A nanobody against the RNA-binding protein KhpA

The nanobody covers a surface of KhpA, an RNA-binding protein from Leptospiraceae, that runs across several beta strands and onto neighboring helices and loops. Acidic and basic side chains lie close together on the strands, with nonpolar patches alongside. All structures and outcomes here are computed, so each change in binding is a prediction and not a measurement.

Target sequence: MSRDEMPAELISPQGLISFVCQNLISKPESLKISEIPGSEETVIEIRVDSDDVGKIIGKNGSVARSIRTLVSAMGSRSGVNYVVEIVD

Starting nanobody: QVQLVESGGALVQPGGSLRLSCAASGRTSNIYTVRWYRQAPGKEREWVAYIKTSDGLTLYEDSVKGRFTISRDDARNTVYLQMNSLKPEDTAVYYCAAIEPREFRAKEYWGQGTQVTVSS

The two are predicted to dock like this:
Amino acid sequence: MSRDEMPAELISPQGLISFVCQNLISKPESLKISEIPGSEETVIEIRVDSDDVGKIIGKNGSVARSIRTLVSAMGSRSGVNYVVEIVD
Amino acid sequence: QVQLVESGGALVQPGGSLRLSCAASGRTSNIYTVRWYRQAPGKEREWVAYIKTSDGLTLYEDSVKGRFTISRDDARNTVYLQMNSLKPEDTAVYYCAAIEPREFRAKEYWGQGTQVTVSS
Repeated sequence: MSRDEMPAELISPQGLISFVCQNLISKPESLKISEIPGSEETVIEIRVDSDDVGKIIGKNGSVARSIRTLVSAMGSRSGVNYVVEIVD
Repeated sequence: QVQLVESGGALVQPGGSLRLSCAASGRTSNIYTVRWYRQAPGKEREWVAYIKTSDGLTLYEDSVKGRFTISRDDARNTVYLQMNSLKPEDTAVYYCAAIEPREFRAKEYWGQGTQVTVSS
């Protein structure tokens, strides 16, 4: 899929997270992403079915770390300090 | 294990006030934040207020700013939501949730909910 064909929601942290998670989990209908905005940080919560938590964490946290790195980079460009929480 | 019990929900008139309580028990020493959520009939659950246990930082959803206040009593392991200037739109089941950090993730504990109804 080229950049020109990407849905607009993939440009935001929530959209990026949704796209990645939905391609990793077995119960995408259970995915809930929510945001707690604040002046010093914005918390993004990721909730999935309990059987899918390991899939978005990955071996030794590799997937979770990658998600946090990408979202942090997006935040740096927009001046927002994002904190990603995988909540189960 | 952490268990949460909400209380204080009631029927009140518009403009009225209520204070909700979220009493925590069990292994509460590692709780990082406590949050209030609400769910109105036919709607999805939404975040309302947040308090960080380390420094007391509070955050509020826009529609409740200036009307609701979250606070914590460490000695009683209880978090409160003071709700003032209540509106019919605030009618919902209110839930508290506590967040415990784990490696790479956070464990979430939920209470059973307490009903708040704002009606003439």

Residues are numbered sequentially along each chain, without an antibody numbering scheme. Mutations are always in the binder, and residues belong to the binder unless identified as the target's. Each round is built from, and compared with, the best design so far.

Round 1. What does p.Arg35Tyr, in CDR1, do to the starting design? Result: The variant ranks worse. Arg35 forms salt bridges with target Glu45 and Glu85 and rests against target Ile36, although it also lies near the like charge of target Arg47. The tyrosine variant cannot be placed reliably on the target. Losing the positive charge beside two glutamates is a likely cause, and Arg35 stays.

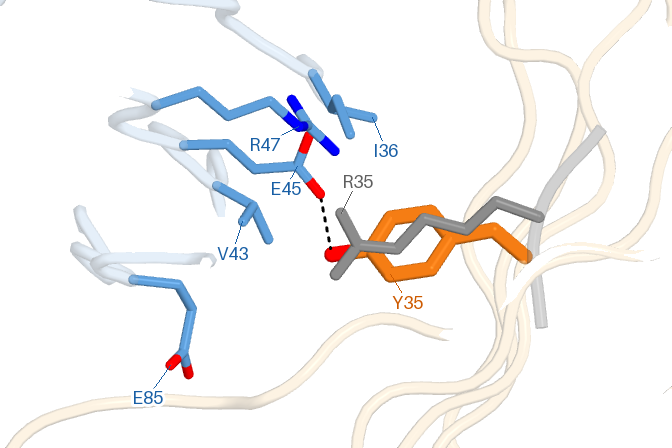
The p.Arg35Tyr site, with the old side chain in gray, the new one in orange, and target residues including Ile36, Glu45, Arg47 and Glu85 in blue. In every panel, a dashed line is a polar contact in that particular model; some don't hold up in repeat predictions, and the text doesn't count them.

Round 2. How does p.Glu108Thr, in CDR3, fare? Result: The modelled interface improves. Glu108 forms a salt bridge with target Arg47 and touches target Val87, but sits near the negative target Glu45. Threonine hydrogen-bonds to that arginine and lies against it, probably keeping a useful partner while relieving the repulsion. Elsewhere, Tyr37, Glu44 and Leu59 gain contact with target Glu45, Lys32 and Pro37, respectively. Thr108 is carried forward.

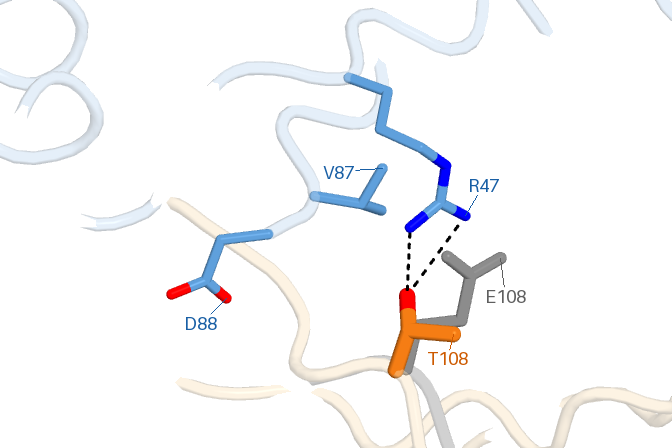
The p.Glu108Thr site with target Arg47, Val87 and Asp88.

Round 3. What follows from p.Phe104Thr, also in CDR3? Result: It is expected to reduce affinity greatly. The Phe104 ring lies against target Ile57, Asn60 and Gly61, while its backbone hydrogen-bonds to target Arg68. With threonine, no dependable binding arrangement emerges. A small polar side chain presumably cannot cover the same patch, and Phe104 is retained.

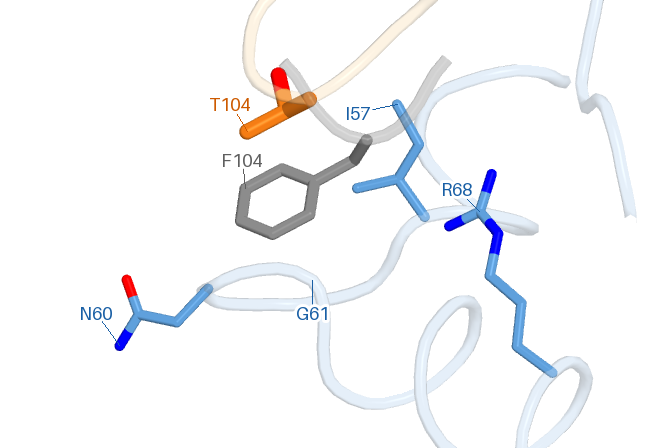
The p.Phe104Thr variant laid onto the earlier design's pose, with target Ile57, Asn60, Gly61 and Arg68.

Round 4. Where does p.Leu59Thr, in CDR2, place the design? Result: It ranks about the same. Leucine contacts target Ile36, Pro37 and Gly38, whereas threonine makes a hydrogen bond to the backbone of target Pro37. The polar contact may roughly compensate for the lost packing. The best design so far keeps Leu59.

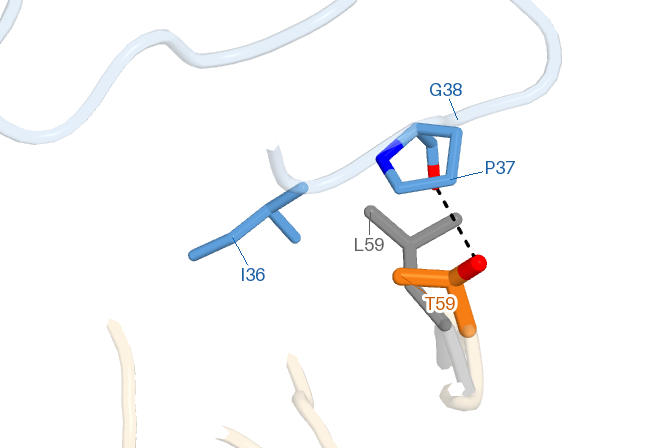
The p.Leu59Thr site beside target Ile36, Pro37 and Gly38.

Round 5. What is the effect of p.Arg35Lys in CDR1? Result: Predicted affinity is essentially unchanged. Lysine preserves the salt bridges to target Glu45 and Glu85, although Tyr37 no longer presses against target Glu45. This suggests that the positive charge matters more than the particular shape of arginine. The mutation is not adopted.

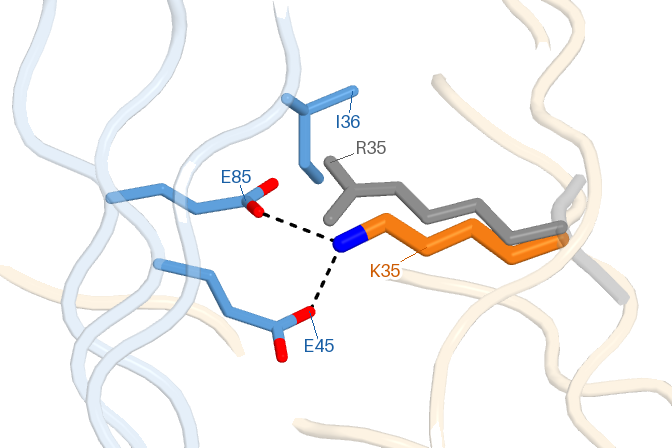
The p.Arg35Lys site with target Ile36, Glu45 and Glu85.

Round 6. How does the design respond to p.Tyr32Met + p.Tyr50Phe, in CDR1 and CDR2? Result: The pair is strongly disfavored by the calculation. Beforehand, Tyr32 only grazes target Glu41 and Glu85, and Tyr50 rests on target Ile36. The variant's position on the target is too uncertain to assign new contacts, and this round alone cannot separate the mutations. Neither is kept.

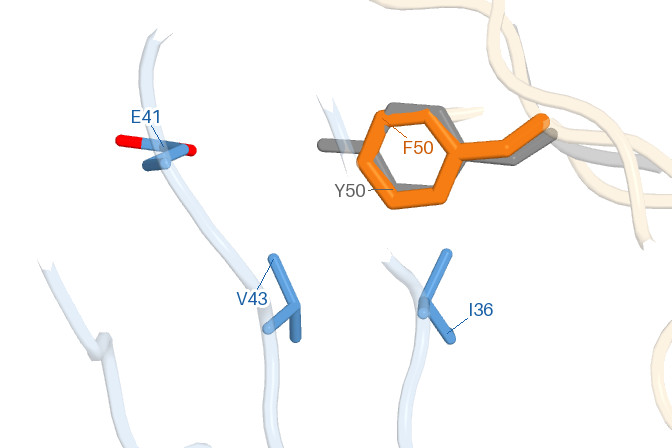
The p.Tyr50Phe site with target Ile36, Glu41 and Val43.

Round 7. What happens with p.Tyr32Met alone? Result: The ranking stays about level, and Tyr32 remains. Methionine, like tyrosine, makes only marginal contact with target Glu85. The loss in round 6 therefore seems to involve p.Tyr50Phe, by itself or in combination. Phenylalanine lacks only the tyrosine hydroxyl, but the contacts do not explain why that group would matter.

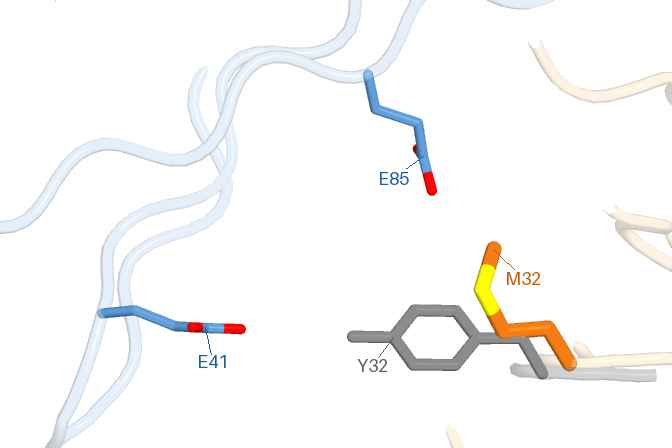
The p.Tyr32Met site near target Glu41 and Glu85.

Round 8. How does p.Arg105Tyr, in CDR3, compare? Result: It is expected to enhance affinity. Both side chains lie against target Val53, Ile57, Ile86 and Asp88, and an aromatic ring plausibly suits this largely nonpolar patch better. The arginine's salt bridge to target Asp88 is lost, but Lys107 now pairs with that aspartate, and the Thr108 backbone gains a hydrogen bond to it. Tyr105 joins the best design so far.

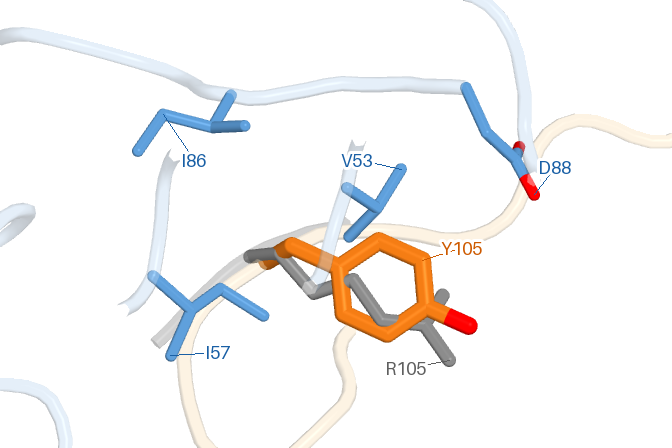
The p.Arg105Tyr site with target Val53, Ile57, Ile86 and Asp88.

Round 9. What comes of p.Phe104Leu + p.Ala106Thr, both in CDR3? Result: The design ranks far worse. In the parent, Phe104 covers the patch around target Ile57, and Ala106 makes backbone-to-backbone hydrogen bonds with target Ile86 and Asp88. The variant yields no trustworthy model of the complex. Loss of the ring could be responsible, as could a beta-branched residue in the paired backbone, and both mutations are dropped.

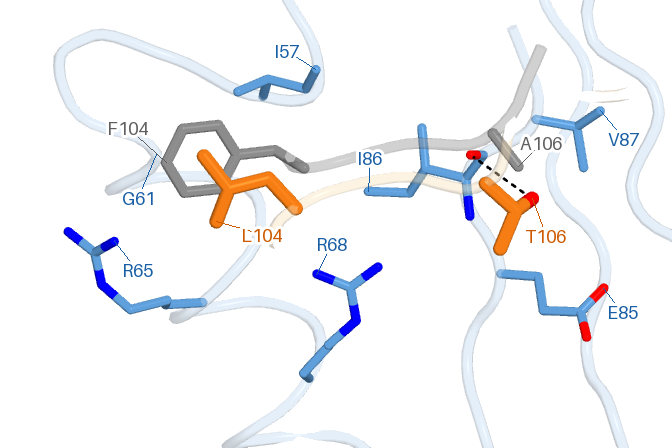
The p.Phe104Leu + p.Ala106Thr sites with target residues including Ile57, Gly61, Arg68, Glu85 and Ile86.

Round 10. What does p.Ala106Gln do in the same loop? Result: The modelled interface deteriorates. Glutamine reaches target Glu85 and adds a hydrogen bond to the backbone of target Ile86, while Lys52 gains a salt bridge to target Glu41. Backbone pairing persists with target Ile86 but is lost with target Asp88. The contacts give no clear explanation, though partly burying a polar amide may cost more than it returns. Ala106 stays.

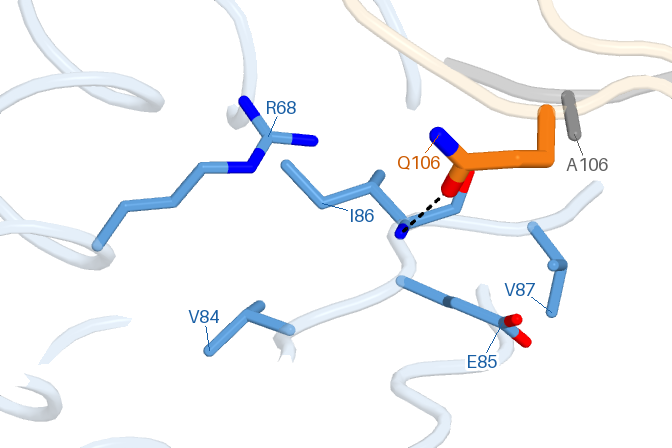
The p.Ala106Gln site with target Arg68, Val84, Glu85, Ile86 and Val87.

Round 11. How does p.Leu59Gln + p.Tyr105Phe, spanning CDR2 and CDR3, perform? Result: The combination is expected to reduce affinity. Gln59 still meets target Pro37 and Gly38 but loses target Ile36. Phe105 keeps the tyrosine's packing partners, and Trp47 gains contact with target Pro37. Either the poorer nonpolar coverage at 59 or the missing hydroxyl at 105 could contribute. Neither mutation is carried forward.

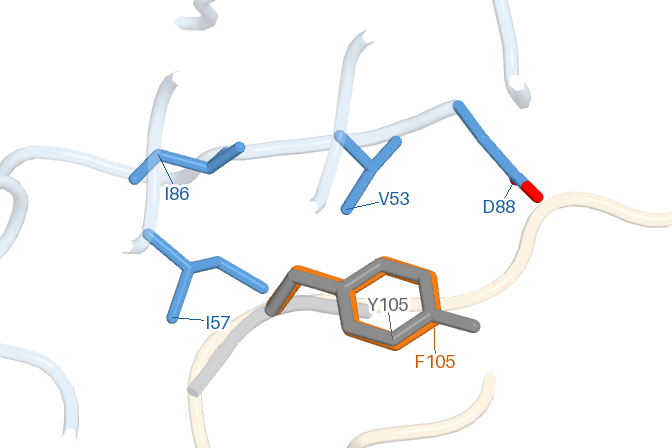
The p.Tyr105Phe site with target Val53, Ile57, Ile86 and Asp88.

Round 12. What is the outcome of p.Tyr105Gly + p.Thr108Ala in CDR3? Result: It ranks worse. Glycine gives up the ring's packing and merely brushes target Arg68 and Ile86. Ala108 loses the hydrogen bonds to target Arg47 and Asp88. Tyr37 also loses its bond to target Arg47, although the backbone of binder Arg45 gains one. Both truncations plausibly contribute, in unknown shares, and the pair is set aside.

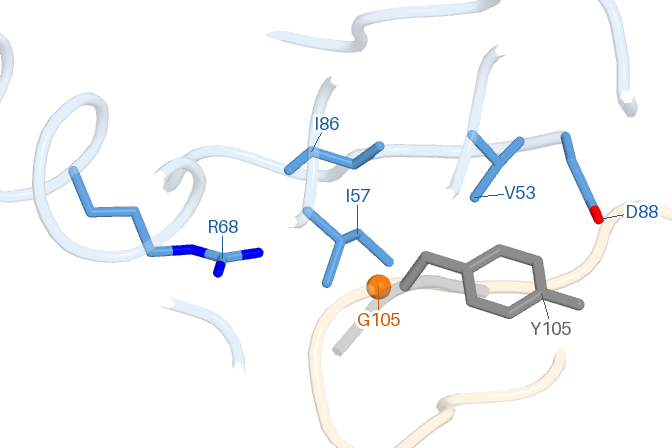
The p.Tyr105Gly site with target Val53, Ile57, Arg68, Ile86 and Asp88.

Round 13. How does p.Thr108His affect the design? Result: The modelled interface deteriorates sharply. Histidine hydrogen-bonds to target Glu45 and touches target Val87, in place of threonine's bonds to target Arg47 and Asp88. Some contacts appear elsewhere, but Tyr37, Leu59 and Tyr105 lose theirs with target Arg47, Ile36 and Val53, respectively. The larger side chain may shift how the nanobody sits. Thr108 is retained.

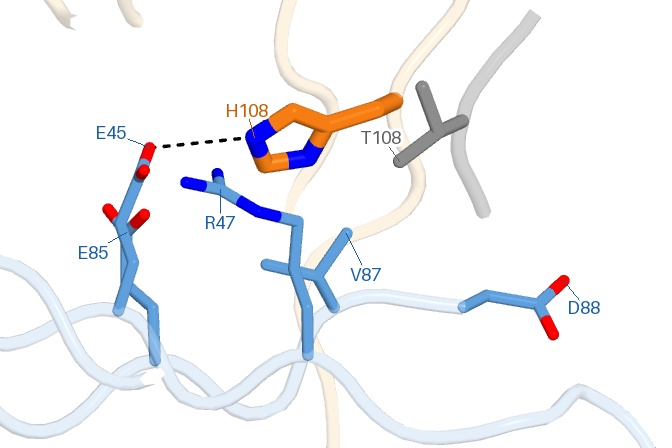
The p.Thr108His site with target Glu45, Arg47, Glu85, Val87 and Asp88.

Round 14. Where does p.Phe104Glu, in CDR3, rank? Result: It is disfavored by the calculation. Glutamate still touches target Ile57, but the packing against target Asn60 and Gly61 and the backbone bond to target Arg68 disappear. A flexible, charged chain seems a poor substitute for a flat ring here, and Phe104 remains.

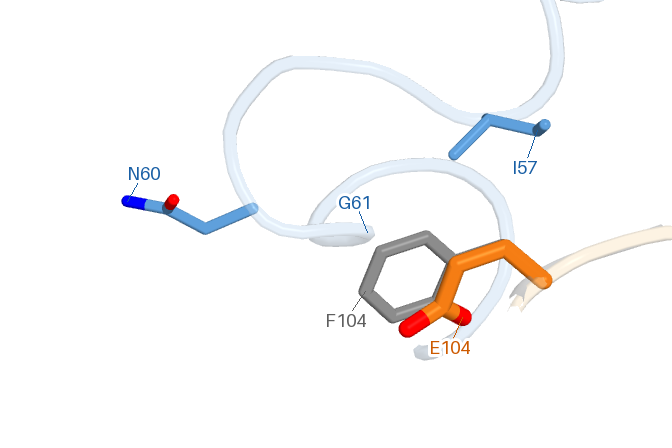
The p.Phe104Glu site beside target Ile57, Asn60 and Gly61.

Round 15. What happens with p.Thr108Val? Result: It is expected to reduce affinity by a large margin. Valine rests on target Val87 without threonine's hydrogen bonds to target Arg47 and Asp88. Tyr37 and Trp110 also lose contacts with target Arg47, which now lies near the like-charged binder Arg45, and Tyr105 loses target Val53. Since valine is about the size of threonine, the comparison points to the hydroxyl as important. Thr108 stays.

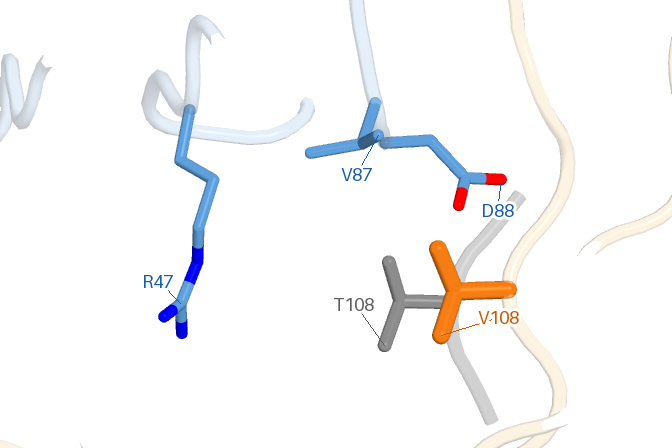
The p.Thr108Val site with target Arg47, Val87 and Asp88.

Round 16. What follows from p.Ile99Tyr, early in CDR3? Result: It is favored by the calculation. Isoleucine scarcely reaches the target, whereas tyrosine hydrogen-bonds to target Glu45 and Arg47 and lies against target Glu45, Glu85 and Val87. Arg35 gains contact with target Ile36, while Tyr37 loses its bond to target Arg47. A longer side chain with a polar tip appears well suited to this charged surface. Tyr99 is carried forward.

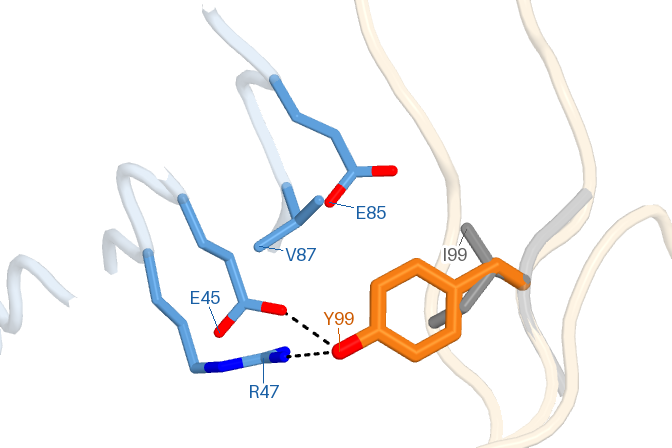
The p.Ile99Tyr site with target Glu45, Arg47, Glu85 and Val87.

Round 17. How does p.Arg35Asn, in CDR1, fare? Result: The variant ranks worse. The short, neutral asparagine makes no lasting contact with the target, giving up the salt bridges to target Glu45 and Glu85 and the packing against target Ile36. Tyr37 and Glu44 regain contacts with target Arg47 and Lys32, respectively, apparently without making up the loss. This fits a preference for positive charge, and Arg35 is kept.

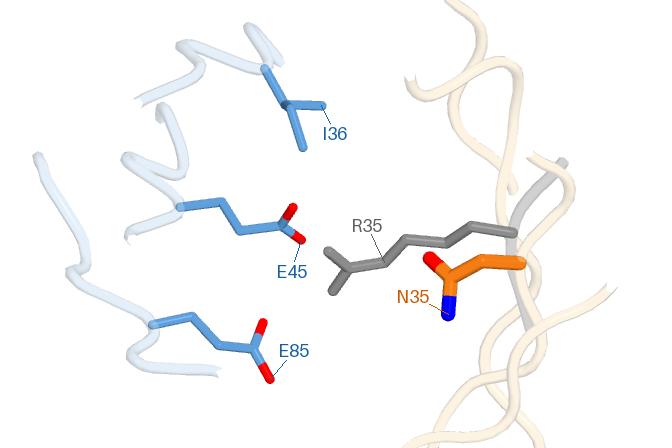
The p.Arg35Asn site with target Ile36, Glu45 and Glu85.

Round 18. What is the effect of p.Thr108Phe in CDR3? Result: It is heavily disfavored by the calculation. Threonine hydrogen-bonds to target Arg47 and Asp88, whereas the phenylalanine variant has no reliable placement on the target. The ring lacks a hydroxyl and is probably too bulky for the site. The best design so far is unchanged.

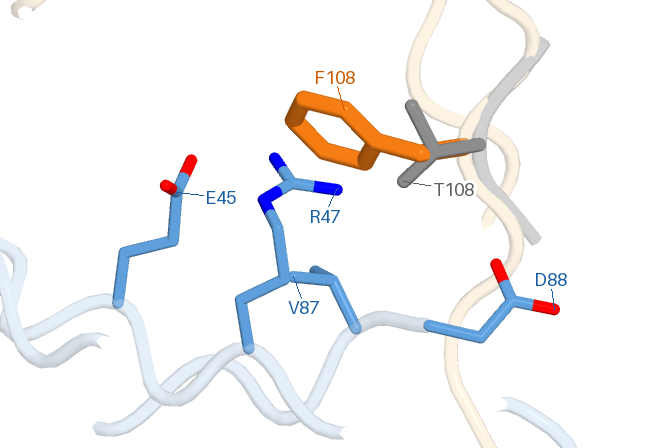
The p.Thr108Phe variant laid onto the earlier design's pose, with target Glu45, Arg47, Val87 and Asp88.

Round 19. What comes of p.Lys52Arg + p.Ala106Leu, in CDR2 and CDR3? Result: The design ranks better. Neither lysine nor arginine at 52 holds a stable target contact. Leu106 lies against target Glu85 and Val87, keeping the backbone pairing with target Ile86 but not with target Asp88. Trp47 gains contact with target Pro37, while Tyr32 loses a hydrogen bond to target Glu85 and Tyr99 loses some packing. Leucine's added nonpolar contact is a plausible cause, but neither mutation is tested alone. Both are kept.

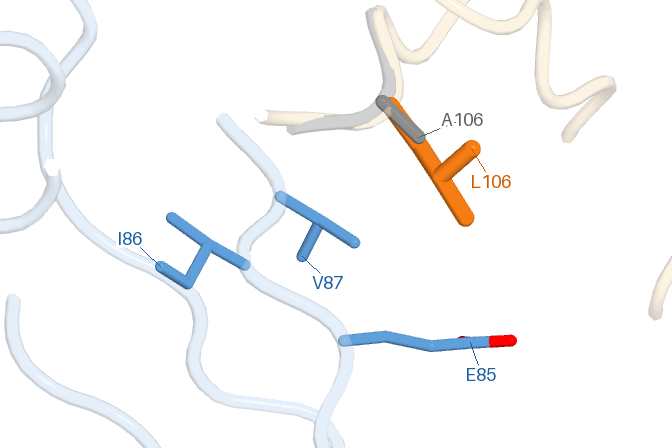
The p.Ala106Leu site with target Glu85, Ile86 and Val87.

The best design overall carries p.Lys52Arg + p.Ile99Tyr + p.Arg105Tyr + p.Ala106Leu + p.Glu108Thr. It ranks far better than the starting design, and its interface is predicted with confidence.

Final nanobody: QVQLVESGGALVQPGGSLRLSCAASGRTSNIYTVRWYRQAPGKEREWVAYIRTSDGLTLYEDSVKGRFTISRDDARNTVYLQMNSLKPEDTAVYYCAAYEPREFYLKTYWGQGTQVTVSS

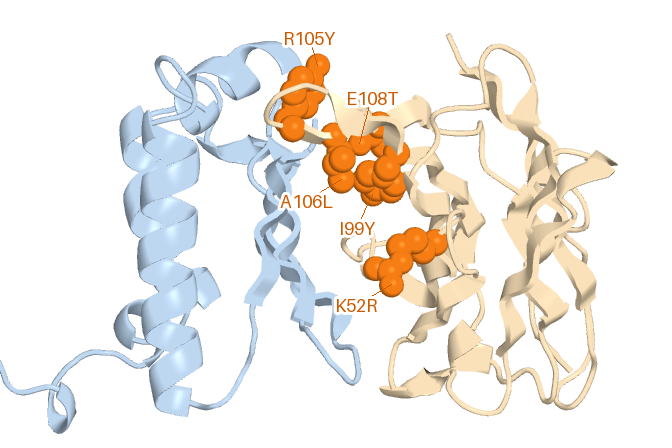
The whole final complex, with the target in pale blue, the binder in pale orange, and side chains that differ from the start as orange spheres.

The predictions favor a binder whose CDR3 carries much of the interface. Aromatic rings suit the patch around target Ile57, with Phe104 extending toward target Asn60 and Gly61, and Tyr105 toward target Val53 and Ile86. Position 106 pairs its backbone with target Ile86, and leucine is favored there, at least alongside Arg52. Lys107 supplies a partner for target Asp88.

On the charged strands, the predictions favor arginine or lysine at 35, facing target Glu45 and Glu85. They also favor tyrosine at 99, reaching target Glu45 and Arg47, and the small, hydroxyl-bearing threonine at 108, linking target Arg47 and Asp88. Trp47, Tyr50 and Leu59 cover the area around target Ile36, with threonine tolerated at 59.

The changes to avoid, by these calculations, are neutral replacements at 35, nonaromatic residues at 104, glutamine at 106, and acidic, bulky or purely nonpolar side chains at 108. Removing the hydroxyl from Tyr50 or Tyr105 also calls for caution, although that evidence comes only from paired mutations.